Target, a LexA repressor DNA-binding domain-containing protein from Streptomyces: MSRRATGLSLRQEAVLSVVGEWIAEHGEGPSIRWIGARVGLSSTSSVAYQLGRLEELGLISRTGRRWQTCRFHP

Starting design, a 73-residue minibinder: SDEAAEGEFDPEPIRELGARFRRRMRERLERAMASSSPEERERQRRAYRRAMEFLRGVMRRLFELAEAQRAAQ

This is the structural model for those sequences.
Amino acid sequence: MSRRATGLSLRQEAVLSVVGEWIAEHGEGPSIRWIGARVGLSSTSSVAYQLGRLEELGLISRTGRRWQTCRFHP
Amino acid sequence: SDEAAEGEFDPEPIRELGARFRRRMRERLERAMASSSPEERERQRRAYRRAMEFLRGVMRRLFELAEAQRAAQ
Repeated sequence: MSRRATGLSLRQEAVLSVVGEWIAEHGEGPSIRWIGARVGLSSTSSVAYQLGRLEELGLISRTGRRWQTCRFHP
Repeated sequence: SDEAAEGEFDPEPIRELGARFRRRMRERLERAMASSSPEERERQRRAYRRAMEFLRGVMRRLFELAEAQRAAQ
């Protein structure tokens, strides 16, 4: 399997992008169902897995039940 | 020296990820500027600024991860 030099799979890149787009517009995290619909993942378990991987990498984080962008020092 | 080859990391894929996201957000902003109310245009300008802040954080983190991974080898 060829991994992109970003360190992310294409699916992870897509998830990160739609999460960022939603947070930029709404100021709060999107639902898992919305993410799945946007990136073409029918299983909420698959979406949750991808979000968990992104969180482990420090690219997003959760507060309670909502996903939020992990902000790096400005 | 060959030590530079060990630090050989190509930033182009990370830059391309950022460019695609920036282009998408810019196109969204341009559509709003062409056909939306003044209030919606202002809302979309703020969203665009937040999107660029998000992108800067993501790009910084991705470069940090790449450097950390190389250092661990």

The site ran from the target's N-terminal loop along the helix carrying L16 to E25, and took in a patch at L57 to L59. The binder met it with two helices. Helix 1 lay against the loop and reached the target's acidic E21 and E25, while helix 2 covered target L16, A24 and the patch. All structures and changes in binding were computed from predicted interfaces, and none was measured.

## Trial 1: R28N/L62K

Binder R28, in helix 1, formed salt bridges with target E21 and E25, and binder L62, in helix 2, rested against target L8 and L59. R28N/L62K was modeled, and it appeared to impair binding severely. No reliable pose emerged. Removing the salt bridges and placing a charge among leucines could each have been costly, but their effects were not separated.

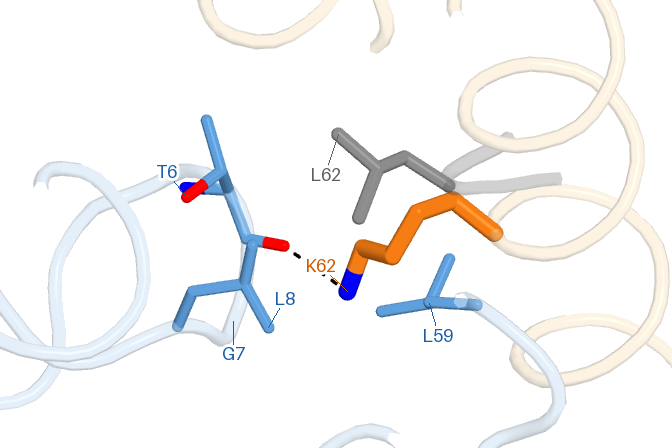
L62K beside target T6, G7, L8 and L59, with the old side chain gray, the new one orange and target residues blue. Throughout, dashed lines are the polar contacts of just the one model drawn; the discussion ignores those that don't recur across predictions.

## Trial 2: M25Y

Binder M25, in helix 1, lay against target E21. Predicted affinity after M25Y stood below that of the starting design. The tyrosine still met E21, now joined by binder R24, but binder F21 left target G20 and binder R50 lost its hydrogen bond to the target E25 backbone. The rigid ring probably fitted less easily than flexible methionine.

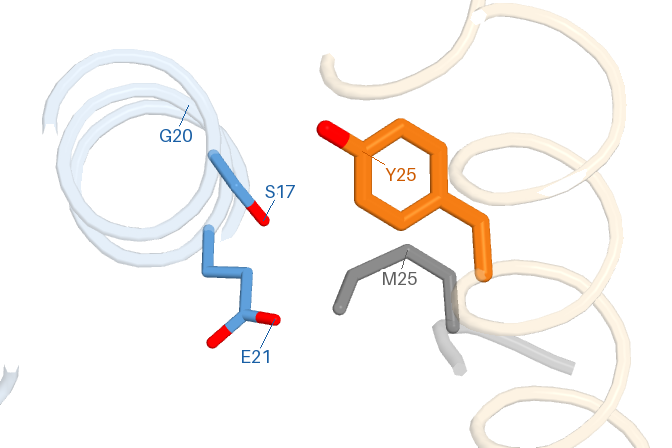
M25Y beside target S17, G20 and E21.

## Trial 3: A47Q/A51T

In binder helix 2, A47 grazed target A24 and E25, and A51 grazed target A24. Carrying A47Q/A51T, the binder was predicted to bind far more weakly than the starting design. It could not be placed with confidence. Crowding from glutamine or the poor helix propensity of threonine may have contributed.

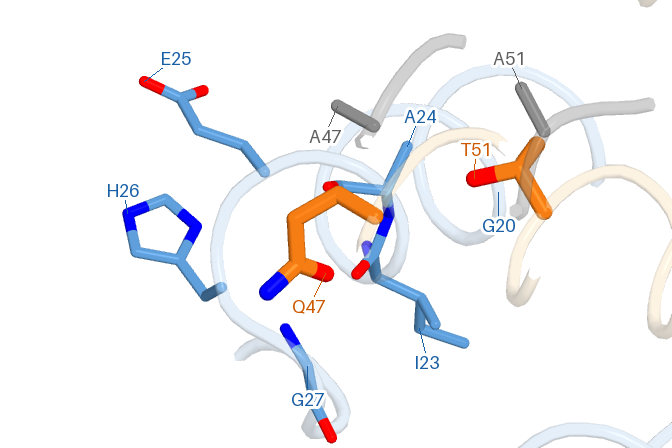
A47Q/A51T beside target G20 and I23 to G27.

## Trial 4: R61I

Binder R61, in helix 2, hydrogen-bonded to the backbone of target L57 and lay along G58 and L59. When modeled, R61I appeared to weaken binding. Isoleucine kept only the L59 contact, and binder L17 came away from target T6. A short nonpolar side chain could not replace the hydrogen bond, which likely explained part of the loss.

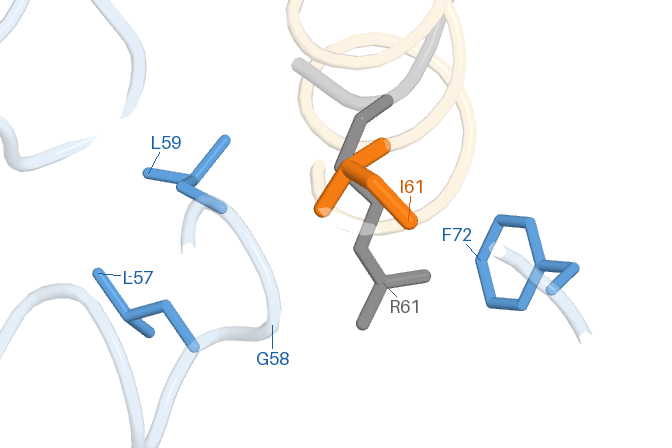
R61I beside target L57, G58, L59 and F72.

## Trial 5: R61W

The same arginine, spanning target L57 to L59, was changed to tryptophan. Computed affinity after R61W stood far below that of the starting design. There was no dependable pose to inspect. Taken with R61I, this suggested that nonpolar bulk was no substitute for a long, flexible hydrogen-bond donor.

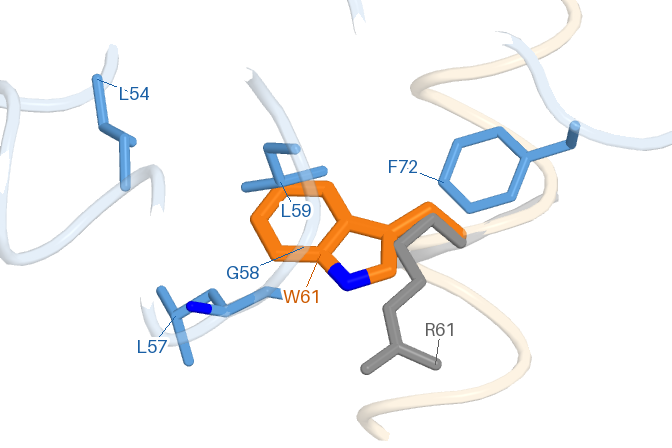
R61W, laid onto the earlier design's pose, beside target L54, L57, G58, L59 and F72.

## Trial 6: A5N/E6V

Binder A5 and E6 sat in its N-terminal loop and made no lasting contact with the target. Carrying A5N/E6V, the binder improved on the starting design in predicted binding, and both mutations were kept. Neither new residue settled against the target, so the contacts did not explain the gain.

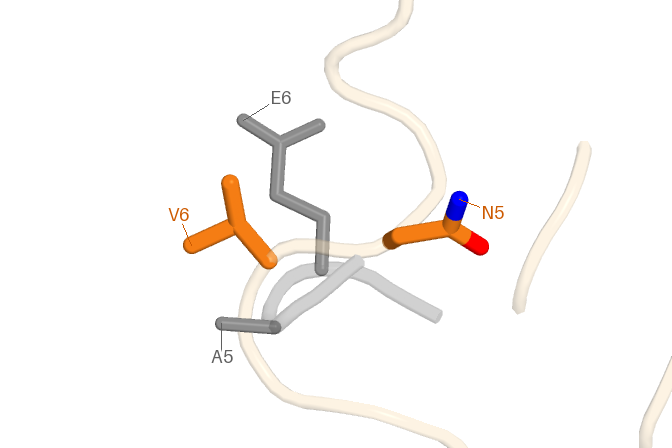
A5N/E6V, with no target residue near enough to draw.

## Trial 7: A51Y

Binder A51 only brushed target A24. A51Y was modeled, appeared to leave binding about the same, and was not kept. The tyrosine reached target G20, E21 and A24, but binder F21 traded target G20 for L16, and binder R50 lost its bond to the target E25 backbone. Gains and losses may have cancelled.

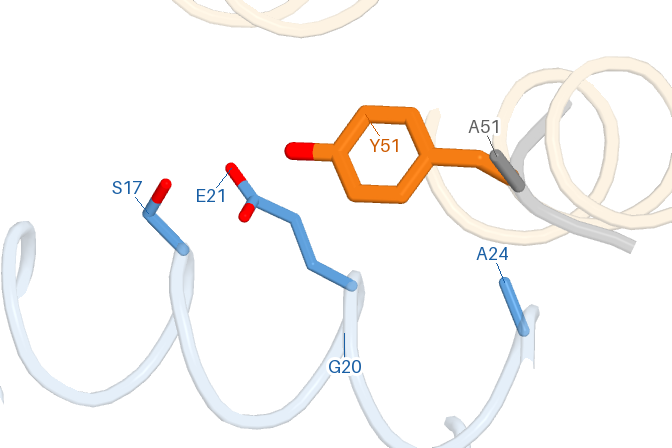
A51Y beside target S17, G20, E21 and A24.

## Trial 8: E8I

Binder E8, also in the N-terminal loop, had no stable partner on the target. Predicted affinity after E8I stood above that of the best design so far, and the mutation was carried forward. Isoleucine lay against target A5, and its backbone hydrogen-bonded to that of target G7. Binder D2 also reached target S9 and L10. A nonpolar, beta-branched residue favors an extended chain, which probably helped the two loops pair.

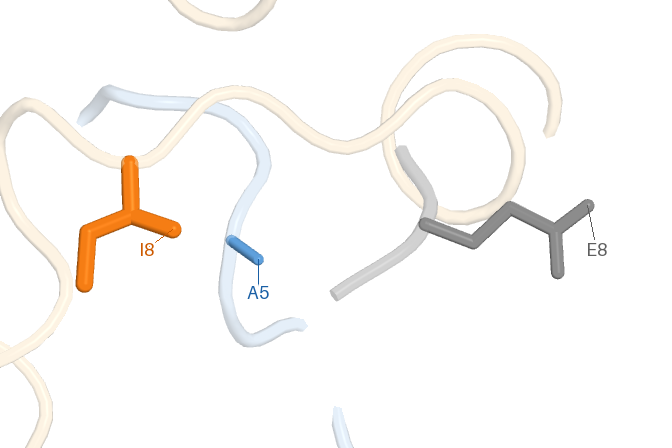
E8I beside target A5, with the old binder laid onto the new pose.

## Trial 9: M25K/R28Y

Binder M25 touched target E21, while binder R28 paired with target E21 and E25, close to the like charge of target R38. Carrying M25K/R28Y, the binder was greatly impaired in modeled binding relative to the best design so far. Lysine found no steady partner, and tyrosine met target A24 in place of the glutamates. Binder R20 and R24 lost their links to target E13 and S17. As in trial 1, losing R28 was a plausible cause, though it was not isolated.

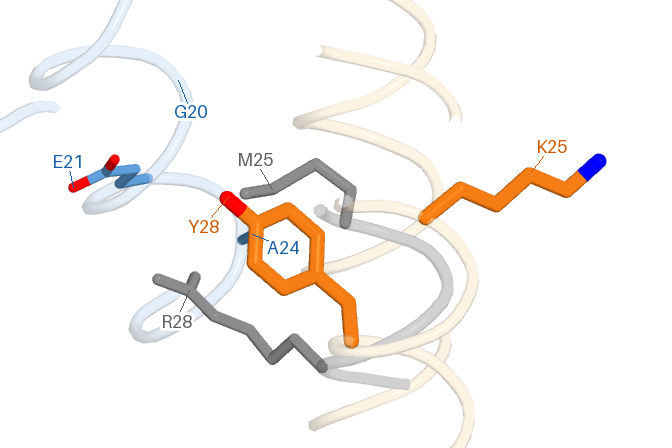
M25K/R28Y beside target G20, E21 and A24, with the old binder laid onto the new pose.

## Trial 10: L65Q

Binder L65, late in helix 2, sat against target L57. In the model, L65Q appeared to impair binding sharply. Glutamine still touched L57, but the binder shifted and its D2 lost hold of target S9 and L10. A polar amide was probably a poor replacement in a leucine-to-leucine contact that helped set the pose.

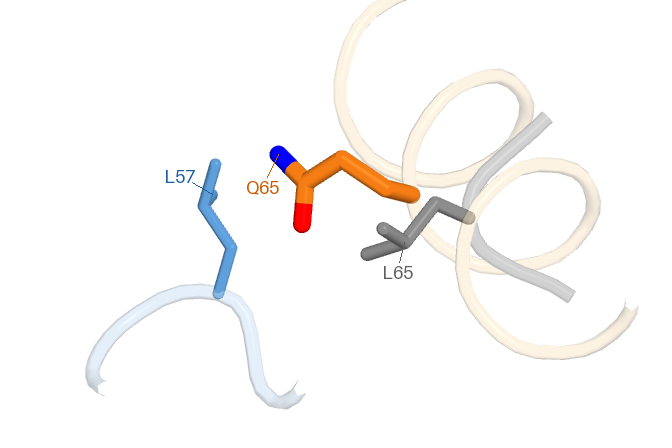
L65Q beside target L57.

## Trial 11: P13G

Binder P13, near the start of helix 1, contacted target R4, A5 and T6. Computed affinity after P13G stood above that of the best design so far, and the mutation was kept. Glycine only skimmed those residues, and binder I14 left target T6. However, binder E12 and E16 now met target R4, and binder D2 formed a salt bridge with target R3. Removing the ring may have given the target's basic tail room to settle against these acidic residues.

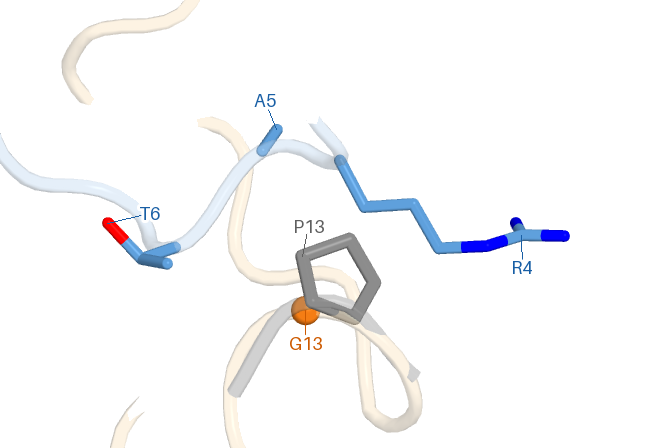
P13G beside target R4, A5 and T6.

## Trial 12: L65P

Binder L65, still against target L57, was changed to proline. With L65P, the binder was predicted to bind far less well than the best design so far. Proline made no lasting contact, the pose moved, and binder D2 left target S9 and L10. It likely distorted the helix as well as removing the leucine packing.

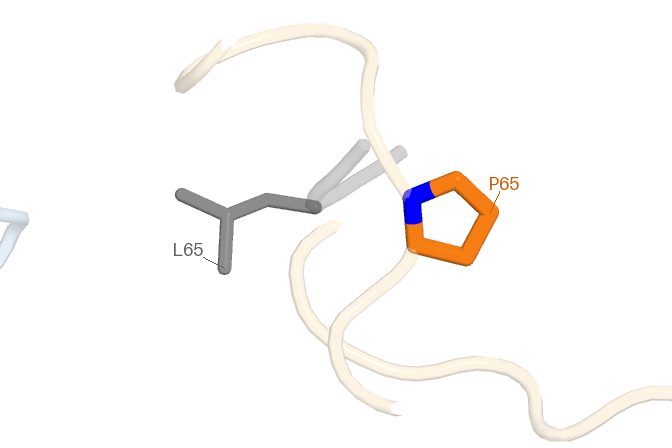
L65P, with the old binder laid onto the new pose and no target residue near enough to draw.

## Trial 13: F9L

Binder F9, in the loop, lay over target G7. F9L was modeled, and it appeared to reduce binding. Leucine kept that contact, but the pose changed: binder V6 reached target L57, while binder D2 lost its links to target R3, S9 and the L10 backbone. The flat ring may have held the paired loops in place better.

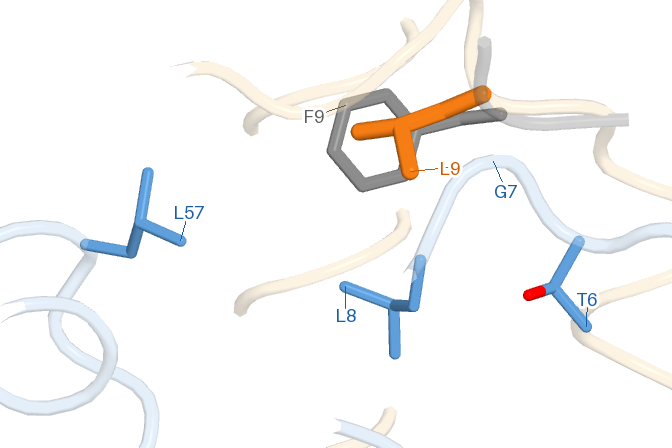
F9L beside target T6, G7, L8 and L57.

## Trial 14: D10W/R50F

Binder D10, in the loop, formed a salt bridge with target R4 and a backbone hydrogen bond with target A5. Binder R50, in helix 2, bonded to the backbone of target I23, A24 and E25. Predicted affinity after D10W/R50F stood below that of the best design so far. Tryptophan touched R4 and A5 and phenylalanine touched target G27, but those polar bonds were gone. R50 had seemed to cap the end of the target helix, a role phenylalanine could not fill, though either mutation may have contributed.

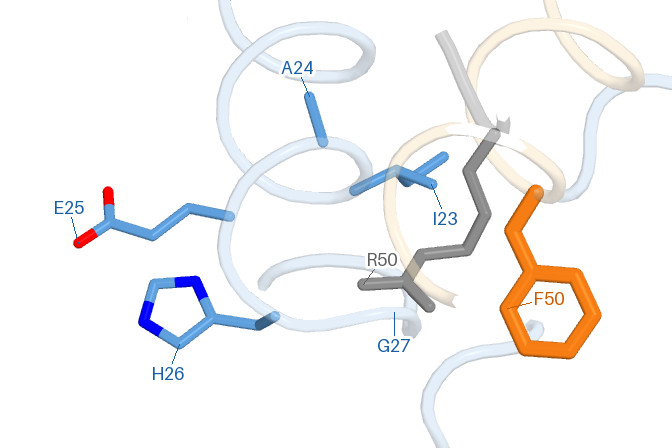
R50F beside target I23, A24, E25, H26 and G27.

## Trial 15: L17R

Binder L17, in helix 1, by now rested against target E13. Carrying L17R, the binder was weaker in computed binding than the best design so far. Arginine formed a salt bridge with E13 and touched target T6, but the binder moved and its D2 lost its links to target R3, S9 and the L10 backbone. The new charge pair apparently did not repay that disturbance.

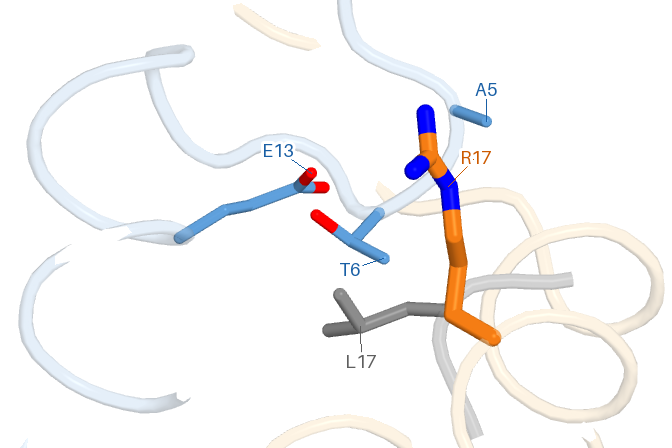
L17R beside target A5, T6 and E13.

## Trial 16: G13E

Binder G13 made only light contact with target R4, A5 and T6. When modeled, G13E appeared to impair binding. Glutamate lay against A5 and T6, while binder D2 lost target R3, and binder E12 and E16 lost target R4. These were the contacts gained with P13G, supporting the idea that a side chain here obstructed the target's tail.

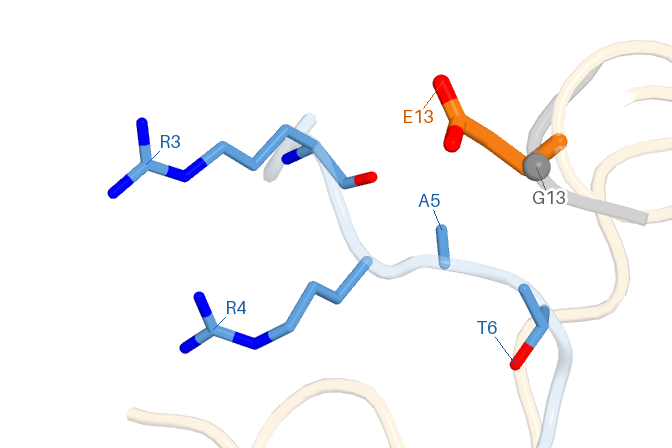
G13E beside target R3, R4, A5 and T6.

## Trial 17: I8N

Binder I8 touched target A5 and paired with the backbone of target G7. Modeled affinity after I8N stood below that of the best design so far. Asparagine kept the backbone bond but exchanged A5 for target R3. The pose shifted, and binder D2 lost contacts that included its salt bridge. Like glutamate earlier, a polar residue seemed to anchor this loop less well than isoleucine.

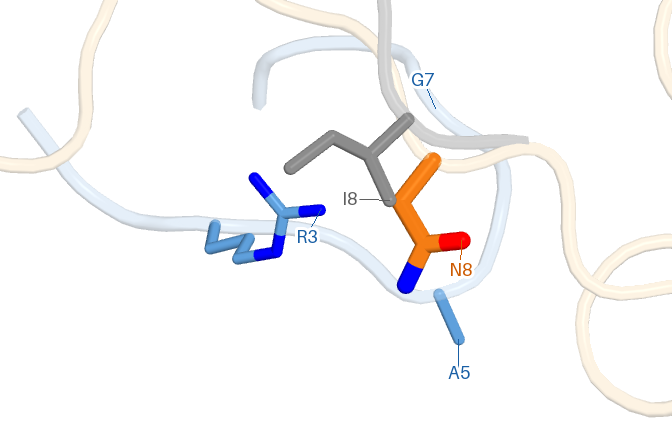
I8N beside target R3, A5 and G7.

## Trial 18: L17M/E53R

Binder L17 contacted target E13, and binder E53, in helix 2, just reached target F72. Carrying L17M/E53R, the binder was essentially unchanged in predicted binding, and the pair was not kept. Methionine touched target T6 and E13, while arginine found no steady partner. Methionine seemed an acceptable nonpolar substitute, although offsetting effects could not be excluded.

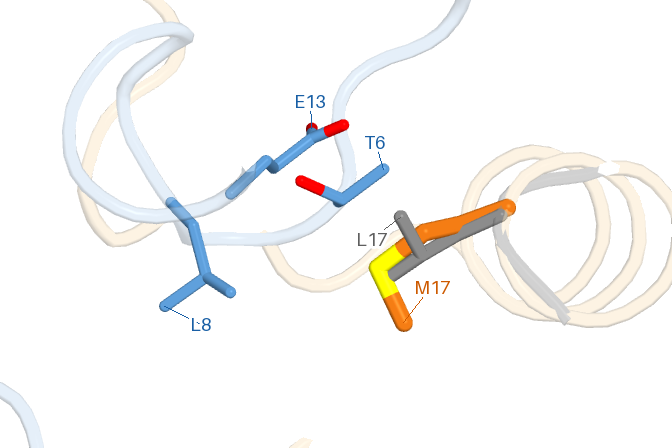
L17M beside target T6, L8 and E13.

## Trial 19: D10M

Binder D10 paired with target R4 through its charge and with target A5 through its backbone. D10M was modeled, appeared to leave binding largely unaffected, and was not kept. Methionine lost the salt bridge but retained the packing and backbone bond at A5. The charge therefore looked dispensable, pointing to R50F or the tryptophan's lost backbone bond as the likelier cost in trial 14.

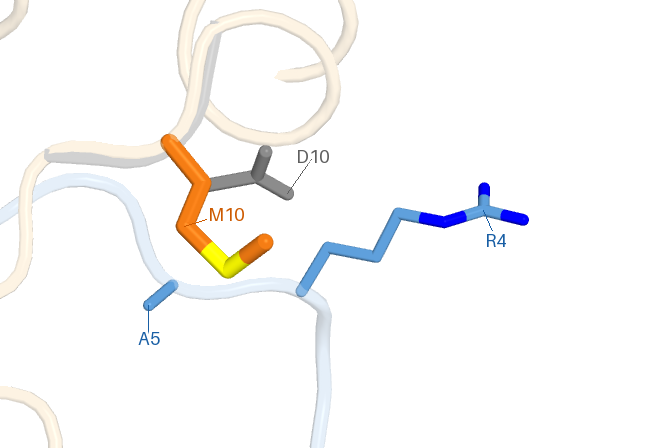
D10M beside target R4 and A5.

## The best design overall

The best design came from trial 11 and carried A5N/E6V/E8I/P13G. It was predicted to bind far better than the starting design, and its interface was modeled with confidence.

Final sequence: SDEANVGIFDPEGIRELGARFRRRMRERLERAMASSSPEERERQRRAYRRAMEFLRGVMRRLFELAEAQRAAQ

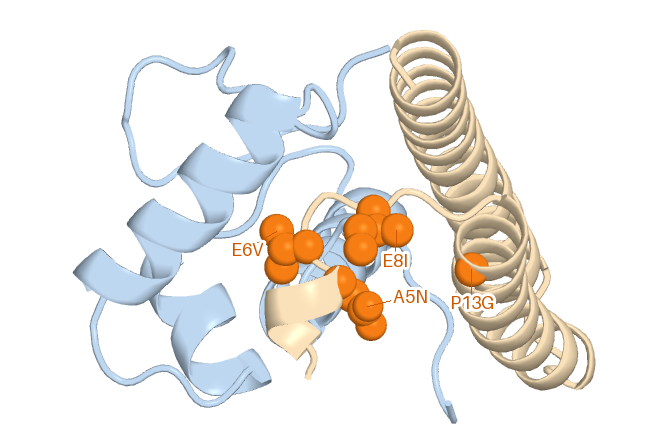
The whole final complex, with the target pale blue, the binder pale orange and the side chains that differ from the start as orange spheres.

## What this target wanted from a binder

Along the binder's helices, the predictions favored a flexible hydrogen-bond donor at R61, reaching the target L57 backbone, and a nonpolar, helix-forming residue at L65. They also favored keeping binder R28 opposite target E21 and E25, binder R50 at the end of the target helix, and binder L62 against target L59, although these were changed only in pairs. Binder F21, F54 and V58 covered the surface around target L16 and G20 and were never varied. Flexible nonpolar side chains suited binder positions 17 and 25.

At the target's N-terminal tail, the predictions favored a binder loop that paired backbone to backbone with target A5 and G7. That meant isoleucine at binder position 8, phenylalanine at 9 and glycine just beyond at 13, with acidic D2, E12 and E16 meeting target R3 and R4. Binder position 10 tolerated methionine, and position 51 tolerated tyrosine.

The predictions went against glutamine or proline at binder position 65, isoleucine or tryptophan at 61, tyrosine at 25, arginine at 17, polar residues at 8, proline or glutamate at 13, and the A47Q/A51T pair. A new local contact, even a salt bridge, often brought no predicted gain when contacts elsewhere were lost with it.